Biochemist: The target is a phage head closure protein from Eubacteriales: MDDEIILIAVKTGTDDIGNPVVVEKTERAVICKVQSVDRQEFFKAGQVGMNPKYRFDTDKVNYNGEELVKYKDKVYGIYRTYERTDSDTIELYAEEKAGVTYVEQDD

The starting binder is a nanobody, numbered sequentially along its chain: QVQLVESGGGLVQPGGSLRLSCAASRSISSIFRMGWYRQAPGKERESVASHGLRGVIFYADSVKGRFTISRDNAKNTVYLQMNSLKPEDTAVYYCTTWEHNKPYQSWGQGTQVTVSS

Co-folded model of the target and the binder:
Amino acid sequence: MDDEIILIAVKTGTDDIGNPVVVEKTERAVICKVQSVDRQEFFKAGQVGMNPKYRFDTDKVNYNGEELVKYKDKVYGIYRTYERTDSDTIELYAEEKAGVTYVEQDD
Amino acid sequence: QVQLVESGGGLVQPGGSLRLSCAASRSISSIFRMGWYRQAPGKERESVASHGLRGVIFYADSVKGRFTISRDNAKNTVYLQMNSLKPEDTAVYYCTTWEHNKPYQSWGQGTQVTVSS
Repeated sequence: MDDEIILIAVKTGTDDIGNPVVVEKTERAVICKVQSVDRQEFFKAGQVGMNPKYRFDTDKVNYNGEELVKYKDKVYGIYRTYERTDSDTIELYAEEKAGVTYVEQDD
Repeated sequence: QVQLVESGGGLVQPGGSLRLSCAASRSISSIFRMGWYRQAPGKERESVASHGLRGVIFYADSVKGRFTISRDNAKNTVYLQMNSLKPEDTAVYYCTTWEHNKPYQSWGQGTQVTVSS
């Protein structure tokens, strides 16, 4: 089933007192297939305290190394990827994070 | 396979600070994420913090505001500055990496952090 996700890239700098701030944010909507993580991935990630939720399957050309993805108004961390060898597909493995440390700039 | 060596653990009083280092055996400039997990006796290993290649940082809620992760690509090293330490932070701390197109994390052997009076 095809769905839409927003791939989010940020570039982080520091403010005058050394706190991290977002200096650049790029959002791109891409089409993907949404999958629940499979049983093996769920157990392996759970053993190390991760909270995997989704696998997003999209074309390799859609992925530029983004580390965040938004789906249904929630932001997830991409913790690993896998490029399939027999197709143009990349699998993006997304986990629910307790917090995201980047801060959007007010303009 | 990347080798990871942690250092900087030790015994510290509550409210104290420690800085952990994780030296990698090769360049980390292409490593997708590096981070820290911890495991207390009788508990499951849990995520503490991680730092992505593109600068995205994650912290567990229990350490946010007290711990700071940083990544130094020139030194092939990831640091965890731990401030305002509490007894519940007592654990073995493990450095780990995620790489593109690899199904497995790489792990260090761990360094002990003990917070007690």

Structural biologist: All structures and changes in binding here are computed predictions, not measurements.

Biochemist: What happens when the binder takes V56I and P103I together?

Structural biologist: Predicted affinity decreases. In CDR2, Val56 lies against the target's Val10, Glu67 and Leu68, while Pro103 in CDR3 only grazes target Arg80. The mutant cannot be placed reliably, so contacts don't explain the loss.

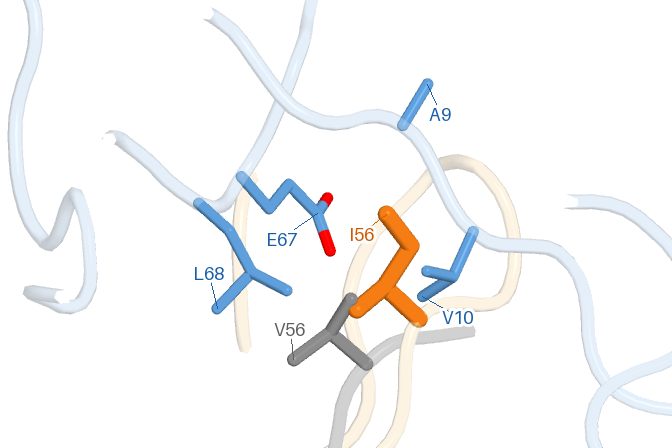
V56I near target Val10, Glu67 and Leu68, with the old side chain gray, the new one orange and target residues blue. Throughout, dashed lines are the polar contacts of just the one model drawn; only those that persist from model to model count as bonds in the text.

Biochemist: And F32N, in CDR1?

Structural biologist: It comes out behind in the prediction. Phe32 covers the target's Glu67, Ile78, Tyr79 and Arg80. Asparagine may be too short to replace those contacts, though the mutant's placement is uncertain.

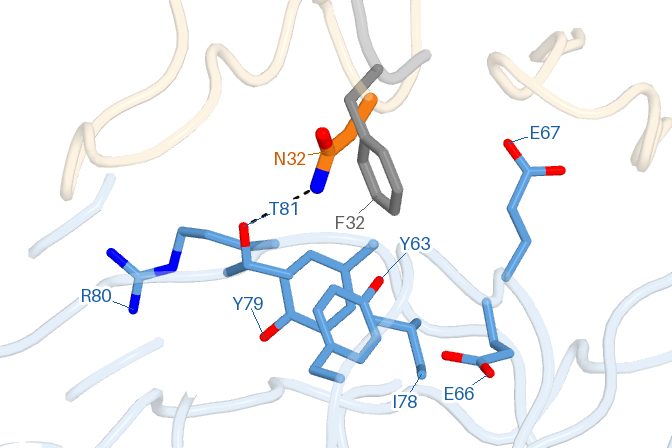
F32N near target Glu67, Ile78, Tyr79 and Arg80.

Biochemist: What about Y104Q, in CDR3?

Structural biologist: Predicted affinity is essentially unchanged, and the parent sequence stays. Neither side chain keeps hold of the target, so there is probably little to lose.

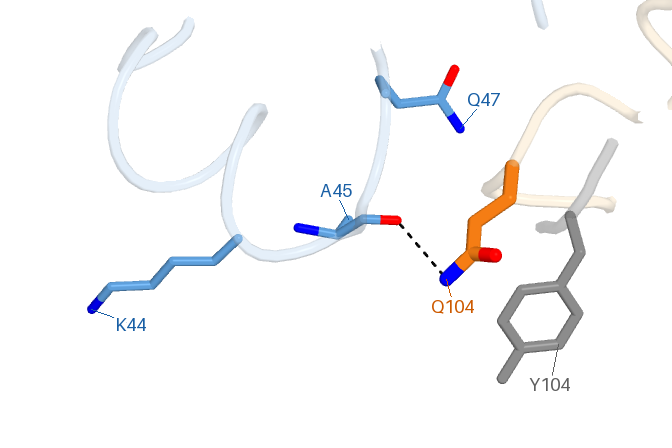
Y104Q near target Lys44, Ala45 and Gln47.

Biochemist: How does F58L fare, in CDR2?

Structural biologist: Predicted affinity drops. Phe58 rests against the target's Leu68, Gly77, Lys97 and Val100. Leucine is hydrophobic too, but may lack the ring's breadth; without a dependable model of the mutant, that is tentative.

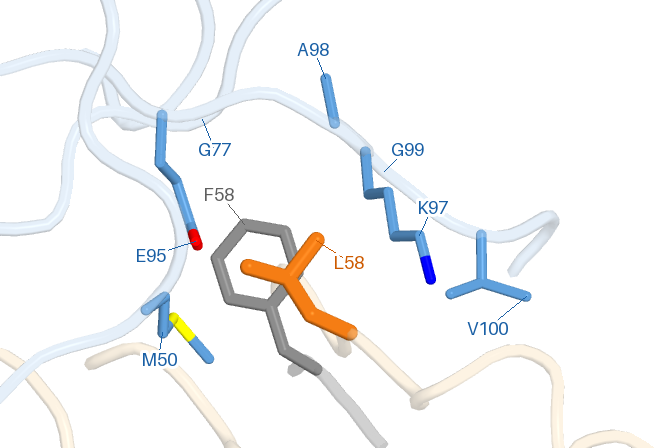
F58L near target Gly77, Lys97 and Val100.

Biochemist: What do Y59I and T96W do?

Structural biologist: This mutant comes out far ahead in the prediction and becomes the parent sequence. In CDR2, Tyr59 only skims the target, whereas Ile59 settles against target Thr101 with a hydrogen bond between backbones. In CDR3, Thr96 has no lasting contact, but the larger Trp96 reaches target Val48 and Met50, plausibly burying their hydrophobic surface. Framework Arg45 also engages target Gln47. Either swap could contribute.

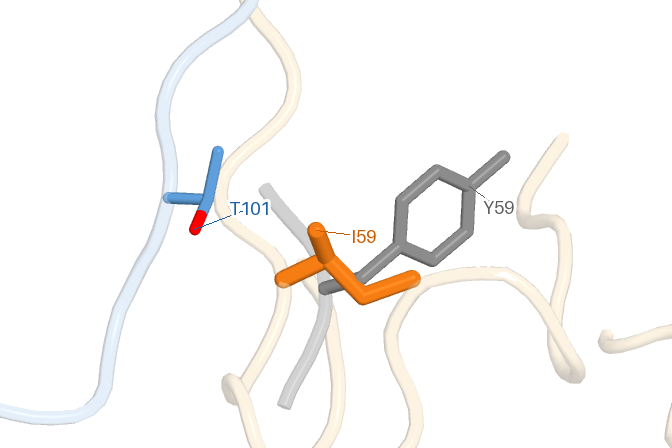
Y59I beside target Thr101.

Biochemist: Suppose F58L is now combined with W96T.

Structural biologist: Predicted affinity decreases sharply. Phe58, now spanning the target's Gly77, Ile78, Glu95, Val100 and Tyr102, gives way to a leucine that hardly meets them. Thr96 lets go of target Val48 and Met50, and Arg45 loses target Gln47. Shrinking both aromatics seems to loosen separate anchors.

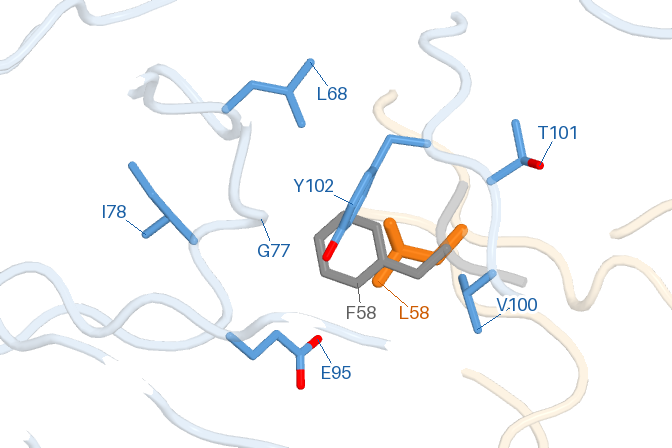
F58L near target Gly77, Ile78, Glu95, Val100 and Tyr102.

Biochemist: And G52K with R54A, both in CDR2?

Structural biologist: The pair falls far behind in the prediction. In the parent sequence, Gly52 brushes target Glu67, while Arg54 lies along target Gly65 and Glu67, hydrogen bonding to the latter through its backbone. Lysine might crowd this loop, or alanine remove support, but the mutant's position is too uncertain to tell.

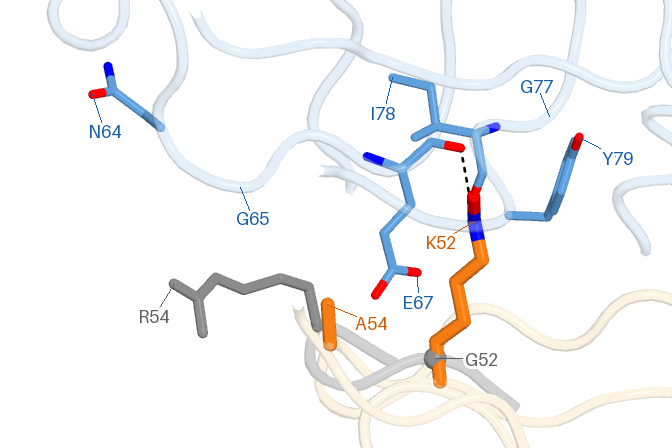
G52K and R54A near target Asn64, Gly65 and Glu67.

Biochemist: What comes of I57L and F58I?

Structural biologist: Predicted affinity goes down. Leu57 preserves the backbone hydrogen bond from Ile57 to target Val103 and adds contact with target Gln105. Ile58 keeps the target's Val100 and Tyr102 but loses Gly77, Ile78 and Glu95. The missing ring is the likelier cause, although the swaps come together.

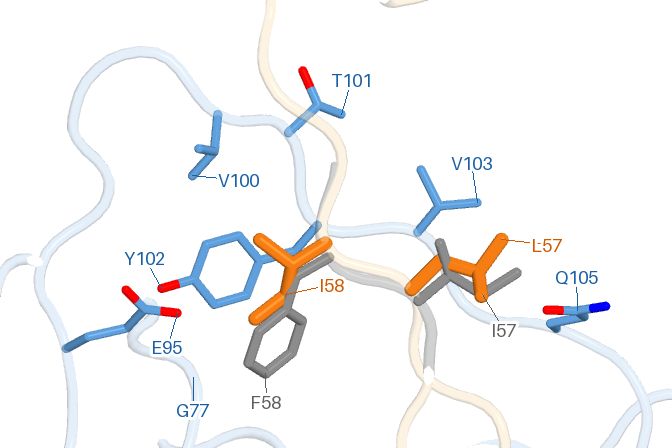
I57L and F58I near target Gly77, Glu95, Val100, Tyr102 and Val103.

Biochemist: How about I57R with N101R?

Structural biologist: It comes out level in the prediction and is not kept. Arg57 retains the backbone bond to target Val103. In CDR3, Arg101, like Asn101, hydrogen bonds to target Thr81 and Glu83, and it adds a salt bridge to Glu83. However, the binder's Lys102, Pro103 and Gln105 lose hydrogen bonds to target Arg80 and Lys44, perhaps cancelling that gain.

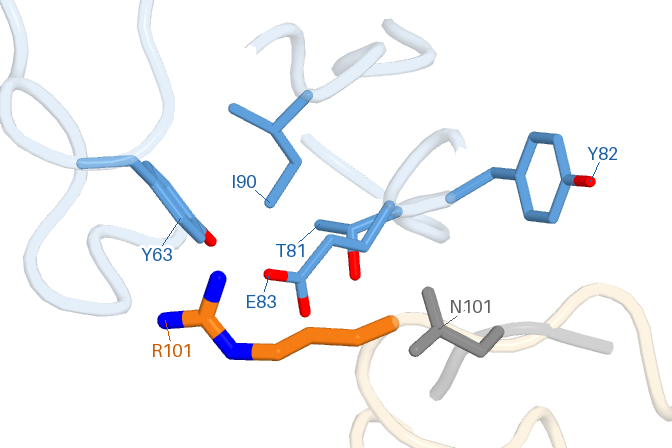
N101R near target Thr81, Tyr82, Glu83 and Ile90.

Biochemist: What does W98I do in CDR3?

Structural biologist: Predicted affinity holds steady, so Trp98 stays. Isoleucine gives up the target's Lys44 and Ala45 but still meets Met50, Tyr79 and Arg80. The large ring appears dispensable here.

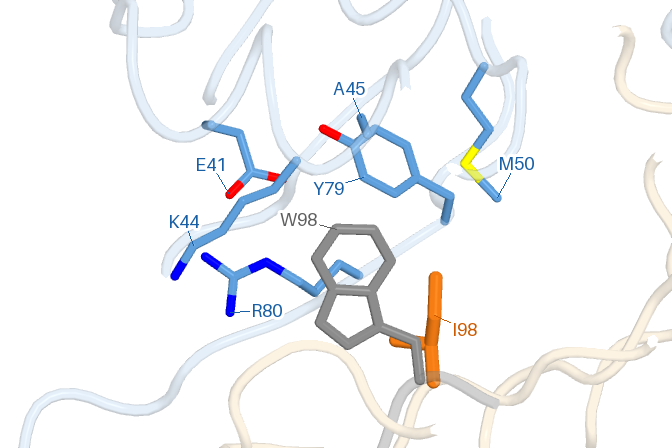
W98I near target Lys44, Ala45, Met50, Tyr79 and Arg80.

Biochemist: And W98Q together with I59N?

Structural biologist: The prediction shows no real change, and the parent sequence stands. Of the tryptophan's target partners, Gln98 keeps only Arg80, and Asn59 loses the backbone bond to target Thr101. Framework Trp107 gains target Val48, but the contacts don't readily explain why so much loss is tolerated.

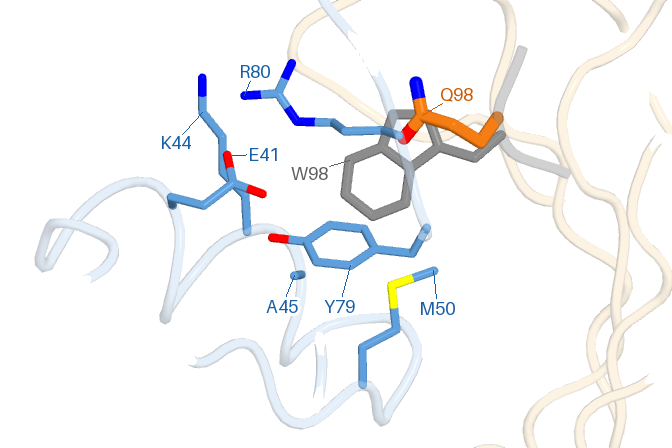
W98Q near target Lys44, Met50, Tyr79 and Arg80.

Biochemist: What happens with R33G and F58Y?

Structural biologist: There is a large decrease in predicted affinity. Gly33, in CDR1, forfeits the arginine's salt bridge to target Glu67 and its contact with target Tyr79. Tyr58 leaves the phenylalanine's patch for target Lys97, possibly because the hydroxyl fits poorly there. Either loss could dominate.

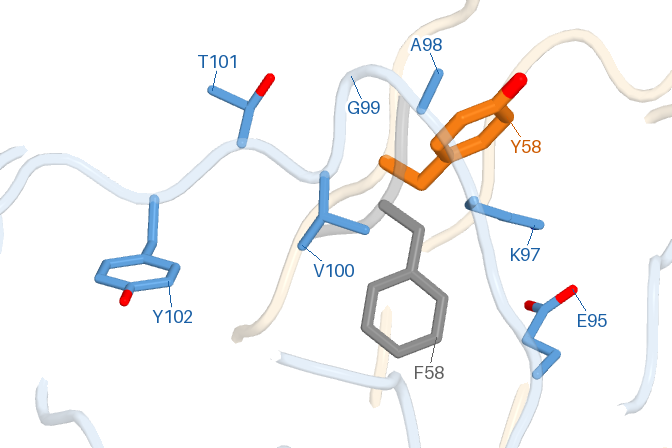
F58Y near target Glu95, Lys97, Val100 and Tyr102.

Biochemist: How does F32E compare?

Structural biologist: It ties with the parent sequence in the prediction, and Phe32 remains. Glutamate trades the ring's contacts with target Ile78, Tyr79 and Arg80 for hydrogen bonds to target Thr81, while the binder's His100 and Asn101 lose theirs to that residue. A long enough polar side chain can apparently substitute.

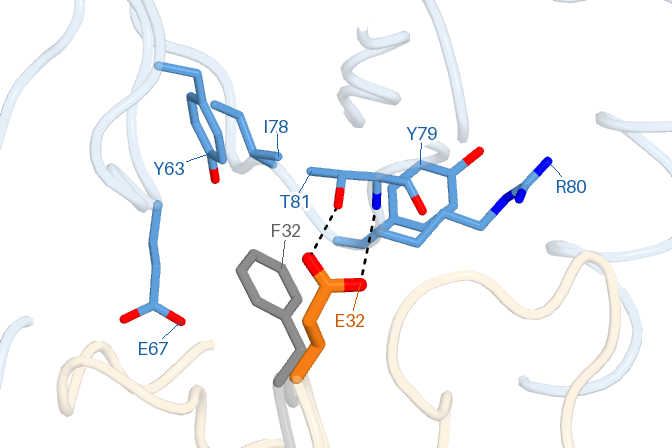
F32E near target Ile78, Tyr79, Arg80 and Thr81.

Biochemist: And F58L paired with I59Y?

Structural biologist: That comes out behind in the prediction. Leu58 abandons the phenylalanine's patch for target Lys97, and Tyr59 touches target Thr101 without the backbone bond. The loss is milder than with F58L and W96T, hinting that Trp96 matters more than Ile59.

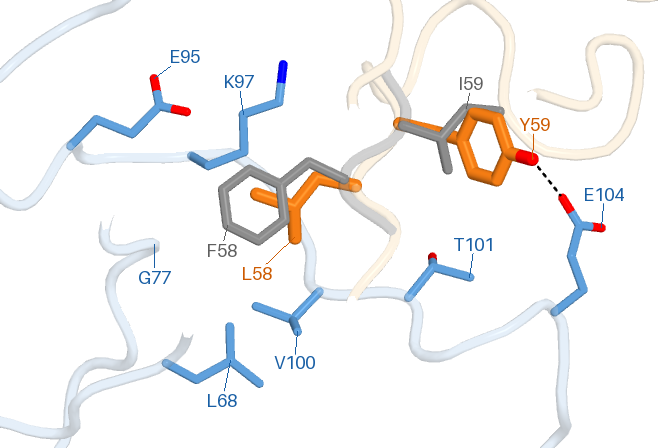
F58L and I59Y near target Gly77, Lys97, Val100 and Thr101.

Biochemist: What about F32D with G52S?

Structural biologist: Predicted affinity falls steeply. Asp32 loses the ring's contacts and scarcely reaches target Thr81. Ser52 gains a hydrogen bond to target Glu67, but the binder's Leu53 and Val56 lose their backbone bonds to it. Aspartate may be too short and serine may disturb the loop; their effects can't be separated.

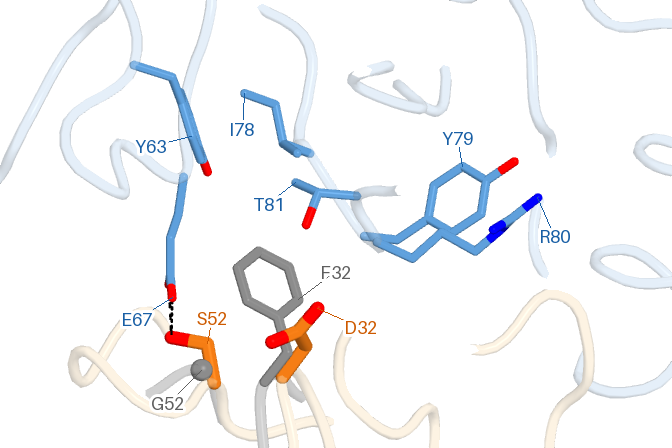
F32D and G52S near target Glu67, Tyr79, Arg80 and Thr81.

Biochemist: What do H51M and Y104W give?

Structural biologist: Predicted affinity increases, and both swaps enter the parent sequence. Position 51 in CDR2 has no consistent target contact either way. Trp104 reaches target Phe43 and Lys44, which tyrosine does not hold, and its broad ring should suit an aromatic neighbour and lysine's hydrocarbon stem. That is the visible explanation, though Met51 could help indirectly.

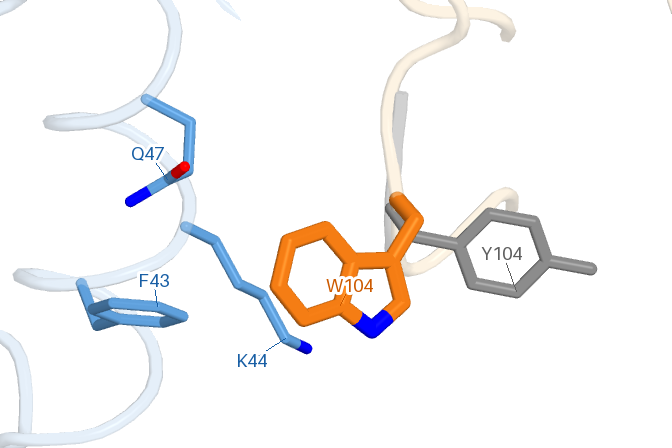
Y104W near target Phe43, Lys44 and Gln47.

Biochemist: And I57P, in CDR2?

Structural biologist: It comes out ahead in the prediction and is carried forward. Ile57 leans on target Val103; Pro57 instead nestles against the target's Thr12, Pro20 and Tyr102, with a backbone hydrogen bond to Tyr102. The binder's Gly52 gains a backbone bond to target Glu67, and Ile59 reaches target Pro20. Proline's rigid ring may hold CDR2 in a shape that suits this surface.

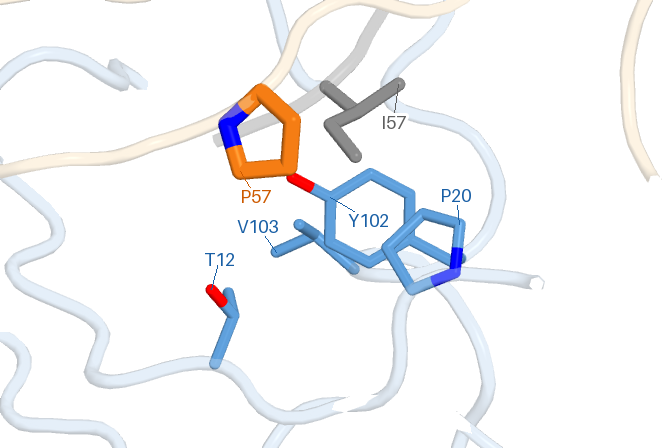
I57P near target Thr12, Pro20, Tyr102 and Val103.

Biochemist: Which design is best overall?

Structural biologist: The one carrying H51M, I57P, Y59I, T96W and Y104W. It is far ahead of the start in predicted affinity, with a confidently modelled interface: QVQLVESGGGLVQPGGSLRLSCAASRSISSIFRMGWYRQAPGKERESVASMGLRGVPFIADSVKGRFTISRDNAKNTVYLQMNSLKPEDTAVYYCWTWEHNKPWQSWGQGTQVTVSS

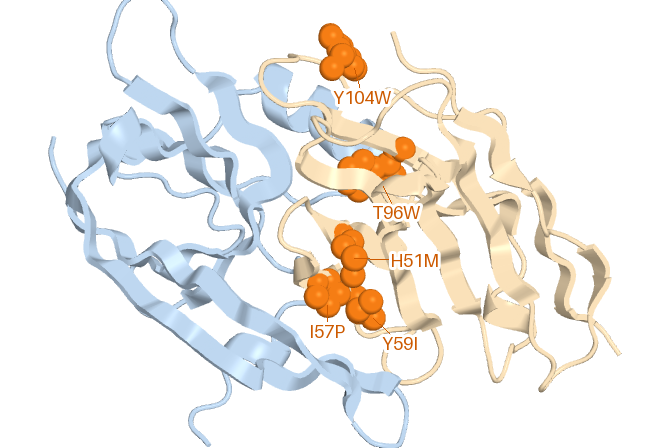
The final complex, with the target pale blue, the binder pale orange and side chains that differ from the start as orange spheres.

Biochemist: So what does this target want from a binder?

Structural biologist: The predictions favor aromatic cover at separate patches: Phe58 over target Gly77, Ile78 and Val100, and probably Trp96 over target Val48 and Met50 and Trp104 beside target Phe43 and Lys44, though neither tryptophan is introduced alone. They favor proline at binder position 57, against target Pro20 and Tyr102.

Target Glu67 is the polar hub, taking a salt bridge from Arg33 and backbone hydrogen bonds from Gly52, Leu53 and Arg54. Binder position 32 seems to need reach toward target Thr81, with phenylalanine or glutamate serving, while positions 59, 98 and 101 appear more forgiving.

The predictions argue against replacing Phe58, even with tyrosine, and against short polar residues at position 32. Removing Arg33 or Arg54, or enlarging Gly52 or Val56, also looks risky, although that evidence comes only from paired swaps.